A lysine on a loop of the target, LST7 from Saccharomyces cerevisiae, sits among aromatic and acidic side chains of the starting antibody Fv. All structures and effects on binding here are a prediction model's presumably reasonable guesses, not measurements.

Target sequence: MSSTVISLAHFCDKHGPRIISVTQSAEKGTLGEELLVPDYPTESYCESCLLQFPEESTRSMRCFIEDVPFITTQYSSIRYQLLNSIIKRAFSEETMIYDNMPFIFFDDLRGLNLVIGFKLYDENARGNERRYCFILTVDSRSHDDSMKMLSEHWNFIIGGFDKMIAYIKNIHKSEFLGKNKTVENNLETLNNNAFIGSYLRANKSKFGRNLVSLTDDKFLFVRIHKWNSFLLHTVMNENKLP

Starting binder: VH: QVELVQSGAEVKKPGESLKISCKGSGYPFTNYWIGWVRQAPGKGLEWMGIIYPGDSETRYSPSFQGQVTISADKSISTAYLQWSSLKASDTAMYYCARQPADDGWFDPWGQGTLVTVSS VL: DIALTQPASVSGSPGQSITISCTGTSSDVGTHNYVSWYQQHPGKAPKLMIYDVHKRPSGVSNRFSGSKSGNTASLTISGLQAEDEADYYCSSWTDSDTLVVFGGGTKLTVL

Here is the predicted structure of the unmutated complex.
């Protein structure tokens, strides 16, 4: 039960693969306080890596569905090493093509992982693209048990991830089109002064943007938290069939 | 053309200080890590550490922590490797190399700086 | 320091295929697909030949290929040529955020 989590990760131009958020459940009837991470290092998190809630200094979110607590944090002290290994594998996997096509990997250390990648335009990013993925992790040593659970929920999980990805892409597209004039000006400058512009931009601090900035939706991670909590809750309840 | 050009060979005595340089060109210098790699005579490659010139964040191999200082001056697209007190065992070829993220591959490499430390 | 294990030397005749192994652990080679290979001719800087286990940079011959199984990565050179005689190093990221490790190096001799 507690071995199933949903993560959002990206490939940072500076830091490589990084978890942005992880959503986990705790035991029904508890407050889930063991999943809260009240203090974690921010020095290793640039703007593009950071989980950002609308309330000042908030670094985690908790909700309850039928008395089950669901917690979204950027850092999981319980699962940090595992999740870090998972995203390093996922972003180095040749079969990940960032077009809603899921892929799966399994081993004894990382469990079963269902991954769907997507891309967003970011003018501050290397190559003007940011790579992201949603990951369902079933942390089980039994390949057969994990595959059975996944096969029973396959269409639901993939459909759920596809809906959130479509939402993110749609509101990002709206924000991008609203700033269309700025993008066109930058492209013209780049074309006219590619060599000189390269040196000048090398001397400026440019960082990839947070998903909140890319979508202009300060509640984006609240929506992701609630959606991922719903997906996890549904998967967990169906496994309780008589 | 992406290029890393290192400072020239050095001959030093034990106890002396030294600062060698690596100048990058042809790419956005502040957006990539620069790593330093040592190769003792007749020996293999040893990763020493990296720096992100955009904000000067540095990371060191445990074997070299406290032994050297890695720094950068982004205004002149240059990274540095520095010793406060050289030892004879510091005799080696030192390479800088560009890394797109801190995840482990290097391209391009500088030509190398030979450091010789002897009495 | 932790080093990846490579054979000290390998040899082959022109036209043959040879394979150089790079053995790590489940915490480096076995855990990720971030393995790279470098060729170093005497007196020269290393040159990237393979990254991300199998990928070739532009300008690297398709005679060079990479693979991985378990905790062991392999560099295969087909159609061996005299200019392939060099030292070859593998490299891997570890699970630690700060550590990159190199193999001890393999001297390839073309007979």
């Amino acid at each position: 039960m507690s071995s199933t989590v949903i993560s959002l990760a990206h490939f940072c131009d500076k830091h490589g693969p990084r978890i942005i958020s992880v959503t986990q459940s705790a035991e029904k009837g508890t407050l889930g306080e063991e999943l809260l991470v009240p203090d974690y290092p921010t020095e290793s998190y640039c703007e593009s890596c950071l989980l950002q809630f609308p309330e000042e200094s908030t670094r985690s979110m908790r909700c309850f569905i039928e008395d089950v607590p669901f917690i979204t944090t950027q850092y999981s002290s319980i699962r940090y090493q595992l999740l870090n290994s998972i995203i390093k594998r996922a972003f180095s996997e040749e079969t990940m093509i960032y077009d809603n096509m899921p892929f799966i990997f399994f081993d004894d250390l990382r469990g079963l992982n269902l991954v769907i990648g997507f891309k967003l335009y970011d003018e501050n990013a290397r190559g003007n693209e940011r790579r992201y993925c949603f990951i369902l992790t079933v942390d089980s040593r039994s390949h057969d048990d994990s595959m059975k659970m996944l096969s029973e929920h396959w269409n639901f999980i993939i459909g759920g991830f596809d809906k959130m990805i479509a939402y993110i892409k749609n509101i990002h597209k709206s924000e991008f089109l609203g700033k269309n004039k700025t993008v066109e000006n930058n492209l013209e400058t780049l074309n006219n002064n590619a060599f000189i512009g390269s040196y000048l931009r090398a001397n400026k601090s440019k960082f990839g943007r947070n998903l909140v900035s890319l979508t202009d939706d300060k509640f984006l991670f609240v929506r992701i938290h609630k959606w991922n909590s719903f997906l996890l809750h549904t998967v967990m309840n169906e496994n309780k069939l008589p | 053309q992406v290029e890393l050009v290192q400072s020239g060979a050095e001959v030093k005595k034990p106890g002396e200080s030294l600062k060698i340089s690596c100048k990058g060109s042809g790419y956005p210098f502040t957006n990539y890590w620069i790593g330093w790699v040592r190769q003792a005579p007749g020996k293999g490659l040893e990763w020493m550490g990296i720096i992100y010139p955009g904000d000067s964040e540095t990371r060191y191999s445990p074997s070299f922590q406290g032994q050297v200082t890695i720094s950068a001056d982004k205004s002149i697209s240059t990274a540095y490797l520095q010793w406060s007190s050289l030892k004879a065992s510091d005799t080696a070829m030192y390479y800088c190399a560009r890394q797109p993220a801190d995840d482990g591959w290097f391209d391009p490499w500088g030509q190398g700086t030979l450091v010789t430390v002897s009495s | 320091d932790i080093a990846l294990t490579q054979p000290a030397s390998v040899s082959g005749s022109p036209g043959q295929s040879i394979t150089i192994s790079c053995t790590g652990t489940s915490s480096d080679v076995g855990t990720h697909n971030y393995v790279s290979w470098y060729q170093q001719h005497p007196g020269k800087a290393p040159k990237l030949m393979i990254y991300d286990v199998h990928k070739r940079p532009s300008g690297v011959s398709n005679r060079f290929s990479g693979s991985k199984s378990g905790n062991t990565a392999s560099l295969t050179i087909s159609g061996l040529q005299a200019e392939d005689e060099a030292d070859y190093y593998c490299s891997s990221w570890t699970d630690s955020d700060t550590l990159v490790v190199f193999g001890g190096g393999t001297k390839l001799t073309v007979l």

HC and LC mark the binder's heavy and light chains, each numbered sequentially. The lysine, target Lys14, packs against HC Trp33 and Tyr52 and forms salt bridges with HC Asp55 and Glu57. The HC also hydrogen-bonds to target Arg126, while the LC covers a target helix bearing Ser85, Lys88 and Ser92. Each design is built on and compared with the incumbent, the best so far.

Design 1 is HC R59Y in CDR-H2, where the arginine lies near the like charge of target Arg18. My read on the prediction: probably a large loss in affinity. The model finds no reliable pose, so contacts cannot explain why removing an apparent repulsion hurts. The start remains the incumbent.

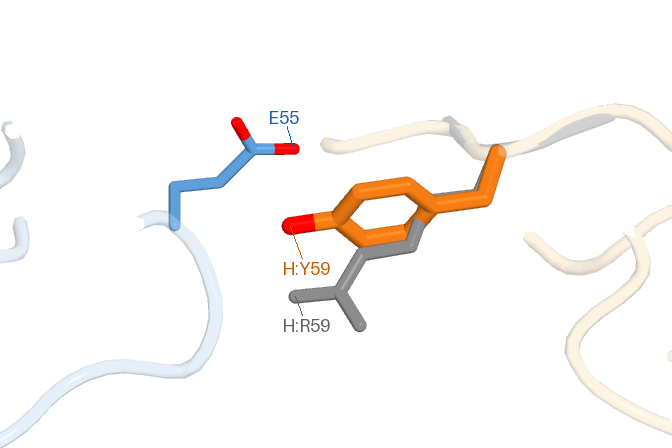
HC R59Y near target Glu55, with the old binder laid onto the new pose, the old side chain gray, the new one orange and the target blue. Each close-up shows one of several predicted models, with close polar atoms joined by dashes; the text goes by what most predictions agree on, which may be fewer bonds.

Design 2 pairs HC A101Y in CDR-H3 with LC W93Y in CDR-L3. The alanine touches target Phe11, and the tryptophan rests against target Lys88. Predicted call: better. HC Tyr101 reaches target Gly16 as well as Phe11, while LC Tyr93 makes no consistent contact. The ring at HC 101 plausibly fills space that alanine leaves open, though neither mutation is isolated. Both carry forward.

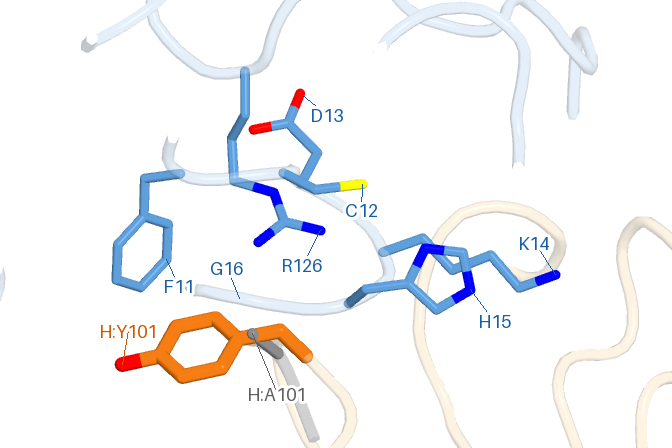
HC A101Y with target Phe11 through Gly16 and Arg126.

Design 3 is HC D55E, lengthening a CDR-H2 acid paired with target Lys14. Direction of predicted binding: sharply downward. The salt bridge survives and HC Glu55 touches target Phe207, but the pose shifts, and packing is lost at target Lys14, His15 and Lys88. The extra methylene may preserve the charge pair only by displacing the binder. HC Asp55 stays.

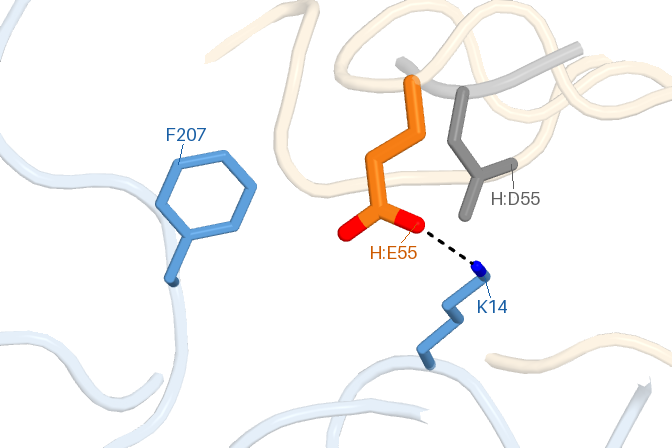
HC D55E with target Lys14 and Phe207.

Design 4 combines HC Y101R with the reversion LC Y93W. HC Tyr101 lies against target Phe11 and Gly16, and LC Tyr93 has no regular partner. Checked in silico, this looks like a major downgrade. No dependable pose emerges. Since the start accommodates LC Trp93, suspicion falls on the arginine, whose charge may suit a site near target Lys14 and Arg126 poorly. Neither mutation is kept.

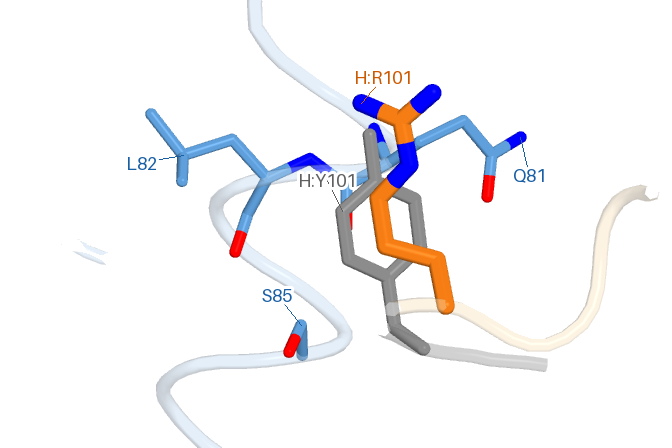
HC Y101R with target Gln81, Leu82 and Ser85, the old binder overlaid on the new pose.

Design 5 is HC D103M in CDR-H3, where the aspartate only grazes target His15, Gly16, Pro17 and Lys88. With this mutation, the binder is expected to bind more strongly. HC Met103 packs against target Lys88, and LC Thr98 gains a hydrogen bond to that lysine, although LC His32 loses contact with it. A flexible nonpolar side chain probably suits the lysine's hydrocarbon stem better than a carboxylate without a salt bridge. This becomes the incumbent.

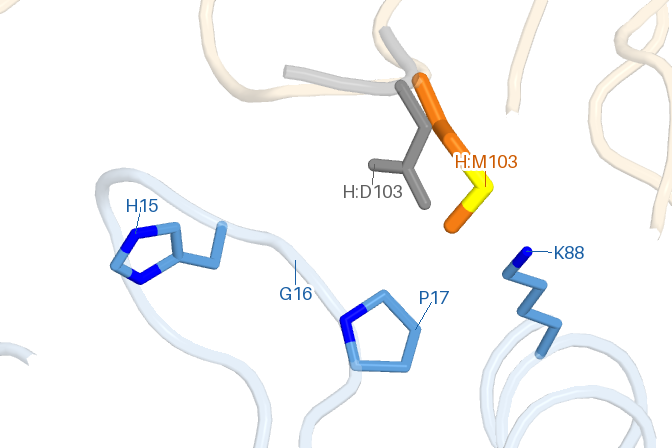
HC D103M with target His15, Gly16, Pro17 and Lys88.

Design 6 joins HC D102W in CDR-H3 to LC N33V in CDR-L1. The aspartate touches target His15 and shares a backbone hydrogen bond with target Lys14. The asparagine packs and hydrogen-bonds with target Ser92. For predicted binding, the pair is severely detrimental. The model cannot place the binder with confidence. Crowding by tryptophan or loss of the asparagine's amide could be responsible, and both mutations are dropped.

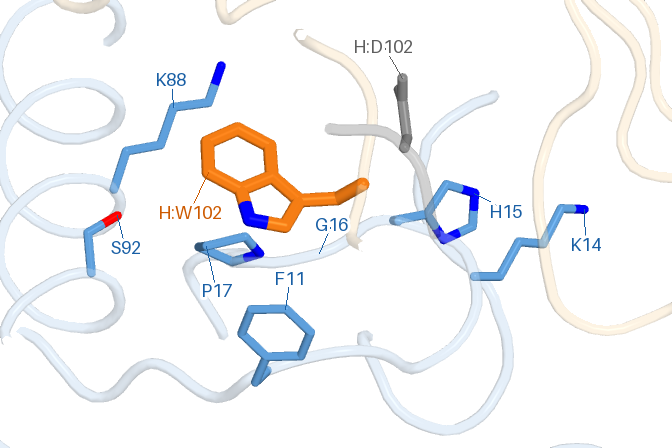
HC D102W with target Phe11, Lys14 through Pro17, Lys88 and Ser92.

Design 7 is HC E57Y, replacing a CDR-H2 salt bridge partner of target Lys14. My read on the model: probably no real difference in affinity. HC Tyr57 and Asp55 now contact target Ser44, and HC Tyr101 reaches target Lys14. These additions may offset the lost charge pair. The incumbent stands.

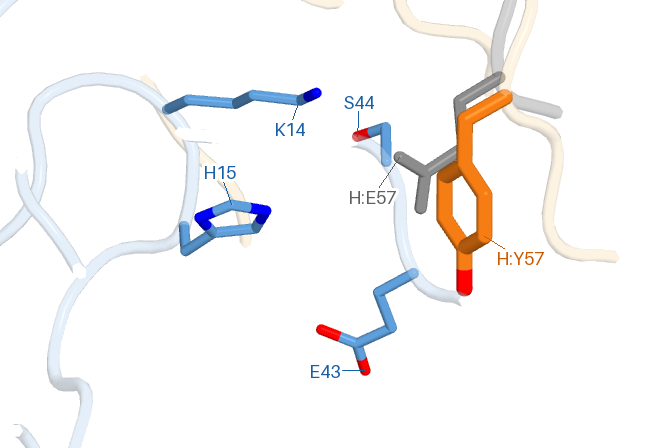
HC E57Y with target Lys14, His15, Glu43 and Ser44.

Design 8 is LC T31Y in CDR-L1, where threonine hydrogen-bonds to target Arg110 through both backbone and side chain. Computed call: worse. The tyrosine lies against target Asp108 and Leu109, and its backbone bonds to target Ser85. The binder shifts, and LC Asn33 loses its hold on target Ser92, suggesting that the ring is too large for the original arrangement. LC Thr31 stays.

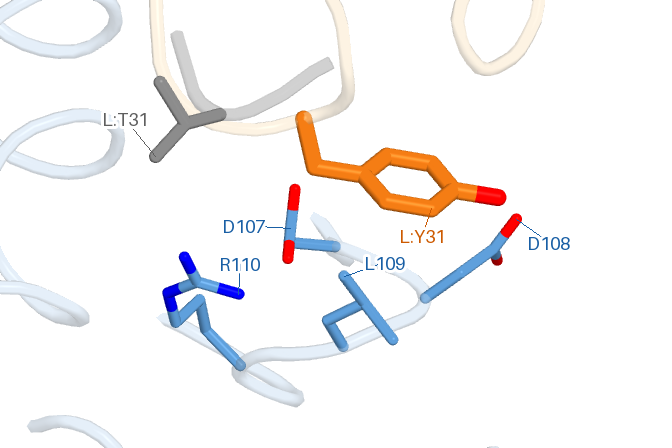
LC T31Y with target Asp107 through Arg110, the old binder overlaid on the new pose.

Design 9 combines HC E57D and HC D102Q. The glutamate pairs with target Lys14, while the aspartate bonds to that lysine backbone to backbone and touches target His15. Direction of predicted binding: slightly upward. HC Asp57 keeps the salt bridge and adds packing against the lysine, and HC Gln102 repeats the old contacts. The shorter acid may fit more snugly, but this design cannot assign credit. Both mutations enter the incumbent.

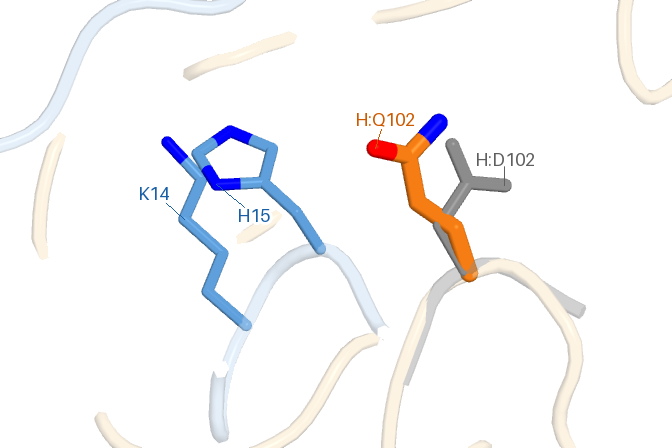
HC D102Q with target Lys14 and His15.

Design 10 pairs HC N31D in CDR-H1 with LC H32Y in CDR-L1. The asparagine's backbone bonds to target Arg126, and the histidine again touches target Lys88 in this incumbent. Checked in silico, it looks like a wash. HC Asp31 keeps the backbone bond and adds a salt bridge to target Lys206. LC Tyr32 packs against target Lys88 and Arg89 and bonds to target Ser85 and Arg110, but LC Thr31 loses its hydrogen bonds to Arg110. Gains and losses may cancel, and neither mutation is retained.

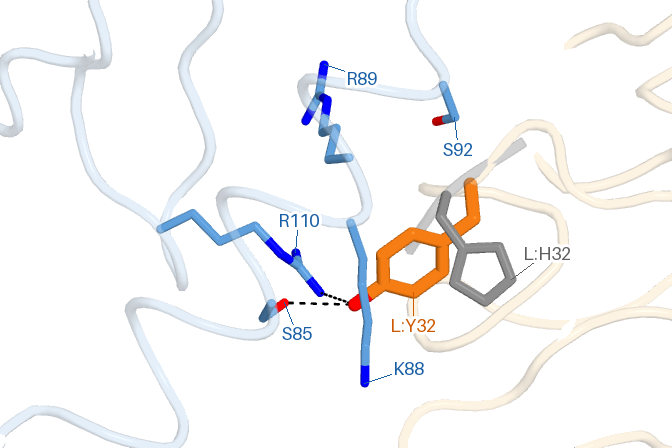
LC H32Y with target Ser85, Lys88, Arg89, Ser92 and Arg110.

Design 11 applies LC T31Y to the newer incumbent, whose threonine still bonds to target Arg110. So mutated, the binder is predicted to bind less strongly. This time the tyrosine hydrogen-bonds to target Ser85 and packs against it and Arg89, while LC Tyr34 loses its bond to target Lys88. The ring settles differently in the two backgrounds, but both forfeit the Arg110 bonds, a likely shared cause. The threonine stays.

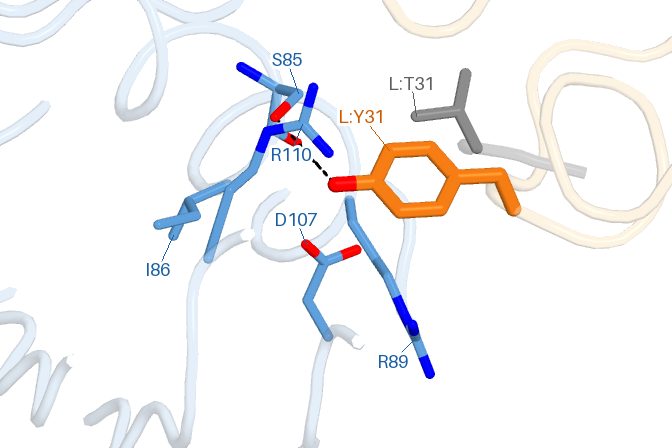
LC T31Y with target Ser85, Ile86, Arg89, Asp107 and Arg110.

Design 12 is LC Y34D in CDR-L1. The tyrosine lies across target Lys88 and Ser92 and hydrogen-bonds to the lysine's backbone. For modelled binding, the mutation is detrimental. The aspartate scarcely reaches the lysine, the pose moves, and HC Met103 loses its packing there too. A short acid apparently cannot replace the ring's reach and surface, even near a positive charge. The incumbent holds.

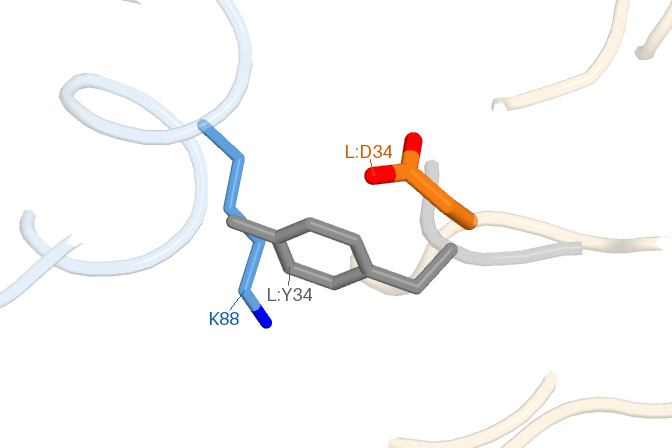
LC Y34D with target Lys88, the old binder overlaid on the new pose.

Design 13 is LC H32Y alone, replacing the histidine against target Lys88. My read on the prediction: probably a loss in affinity. The tyrosine contacts target Ser85, Lys88 and Arg89, but LC Asp95 loses target Ser85 and LC Thr31 loses its backbone bond to target Arg110. The larger ring seems to gain contacts at its neighbours' expense, which also suggests that HC N31D compensates for it in design 10. LC His32 stays.

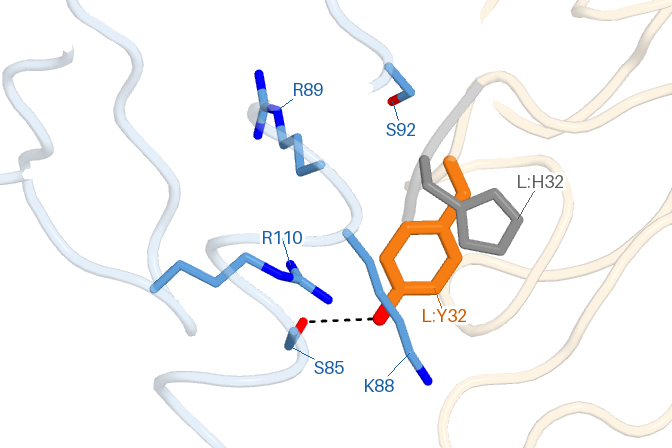
LC H32Y among target Ser85, Lys88, Arg89, Ser92 and Arg110.

Design 14 is the reversion HC Q102D. The glutamine touches target His15 and shares a backbone bond with target Lys14. Predicted call: no real difference. Aspartate keeps these contacts and adds a salt bridge to target Arg18, while hydrogen bonds to target Arg126 and Arg110 drop out elsewhere. Either residue seems acceptable, hinting that design 9 owes its slight gain more to HC E57D. The incumbent is unchanged.

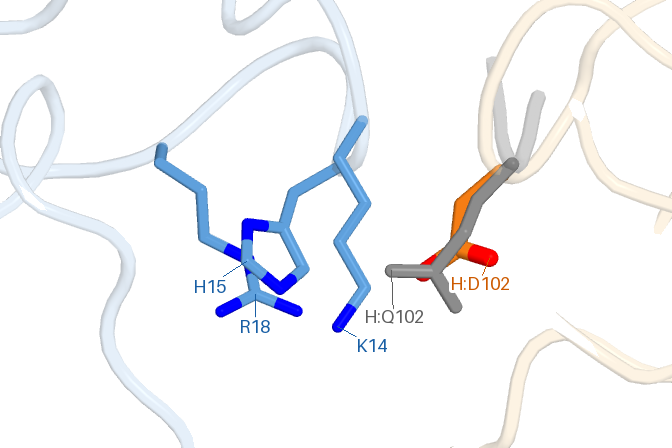
HC Q102D with target Lys14, His15 and Arg18.

The best overall is design 9, carrying HC E57D, A101Y, D102Q and D103M with LC W93Y. Its interface is confidently modelled, and it is predicted to bind far better than the start.

Final binder: VH: QVELVQSGAEVKKPGESLKISCKGSGYPFTNYWIGWVRQAPGKGLEWMGIIYPGDSDTRYSPSFQGQVTISADKSISTAYLQWSSLKASDTAMYYCARQPYQMGWFDPWGQGTLVTVSS VL: DIALTQPASVSGSPGQSITISCTGTSSDVGTHNYVSWYQQHPGKAPKLMIYDVHKRPSGVSNRFSGSKSGNTASLTISGLQAEDEADYYCSSYTDSDTLVVFGGGTKLTVL

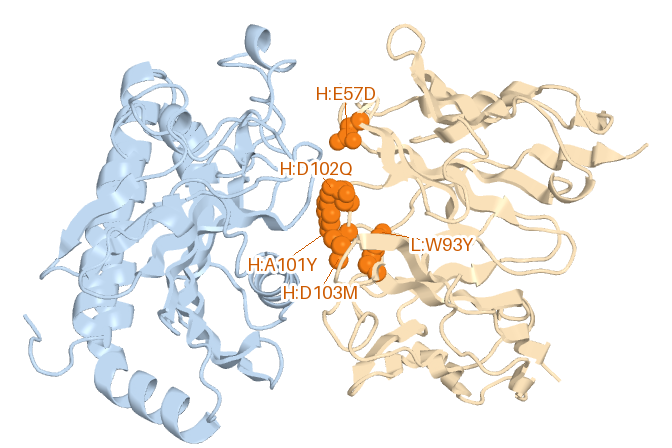
The final complex, with the target pale blue, the binder pale orange and side chains that differ from the start as orange spheres.

Around target Lys14, the predictions favor short acids at HC 55 and, less strictly, HC 57, alongside the unvaried aromatics HC Trp33 and Tyr52. In CDR-H3 they favor tyrosine at HC 101 against target Phe11 and Gly16 (seen only together with LC Tyr93), glutamine or aspartate at HC 102, and methionine at HC 103 against target Lys88. On the LC side they favor a small polar Thr31 for target Arg110, with His32, Asn33 and the aromatic Tyr34 along the helix.

They disfavor a longer acid at HC 55, aspartate at LC 34, and tyrosine at HC 59, LC 31 or LC 32. HC Arg101, HC Trp102 and LC Val33 are suspect too, though each appears only in a paired mutation. On this target, added bulk is expected to help where it fills space while leaving most neighbouring contacts in place.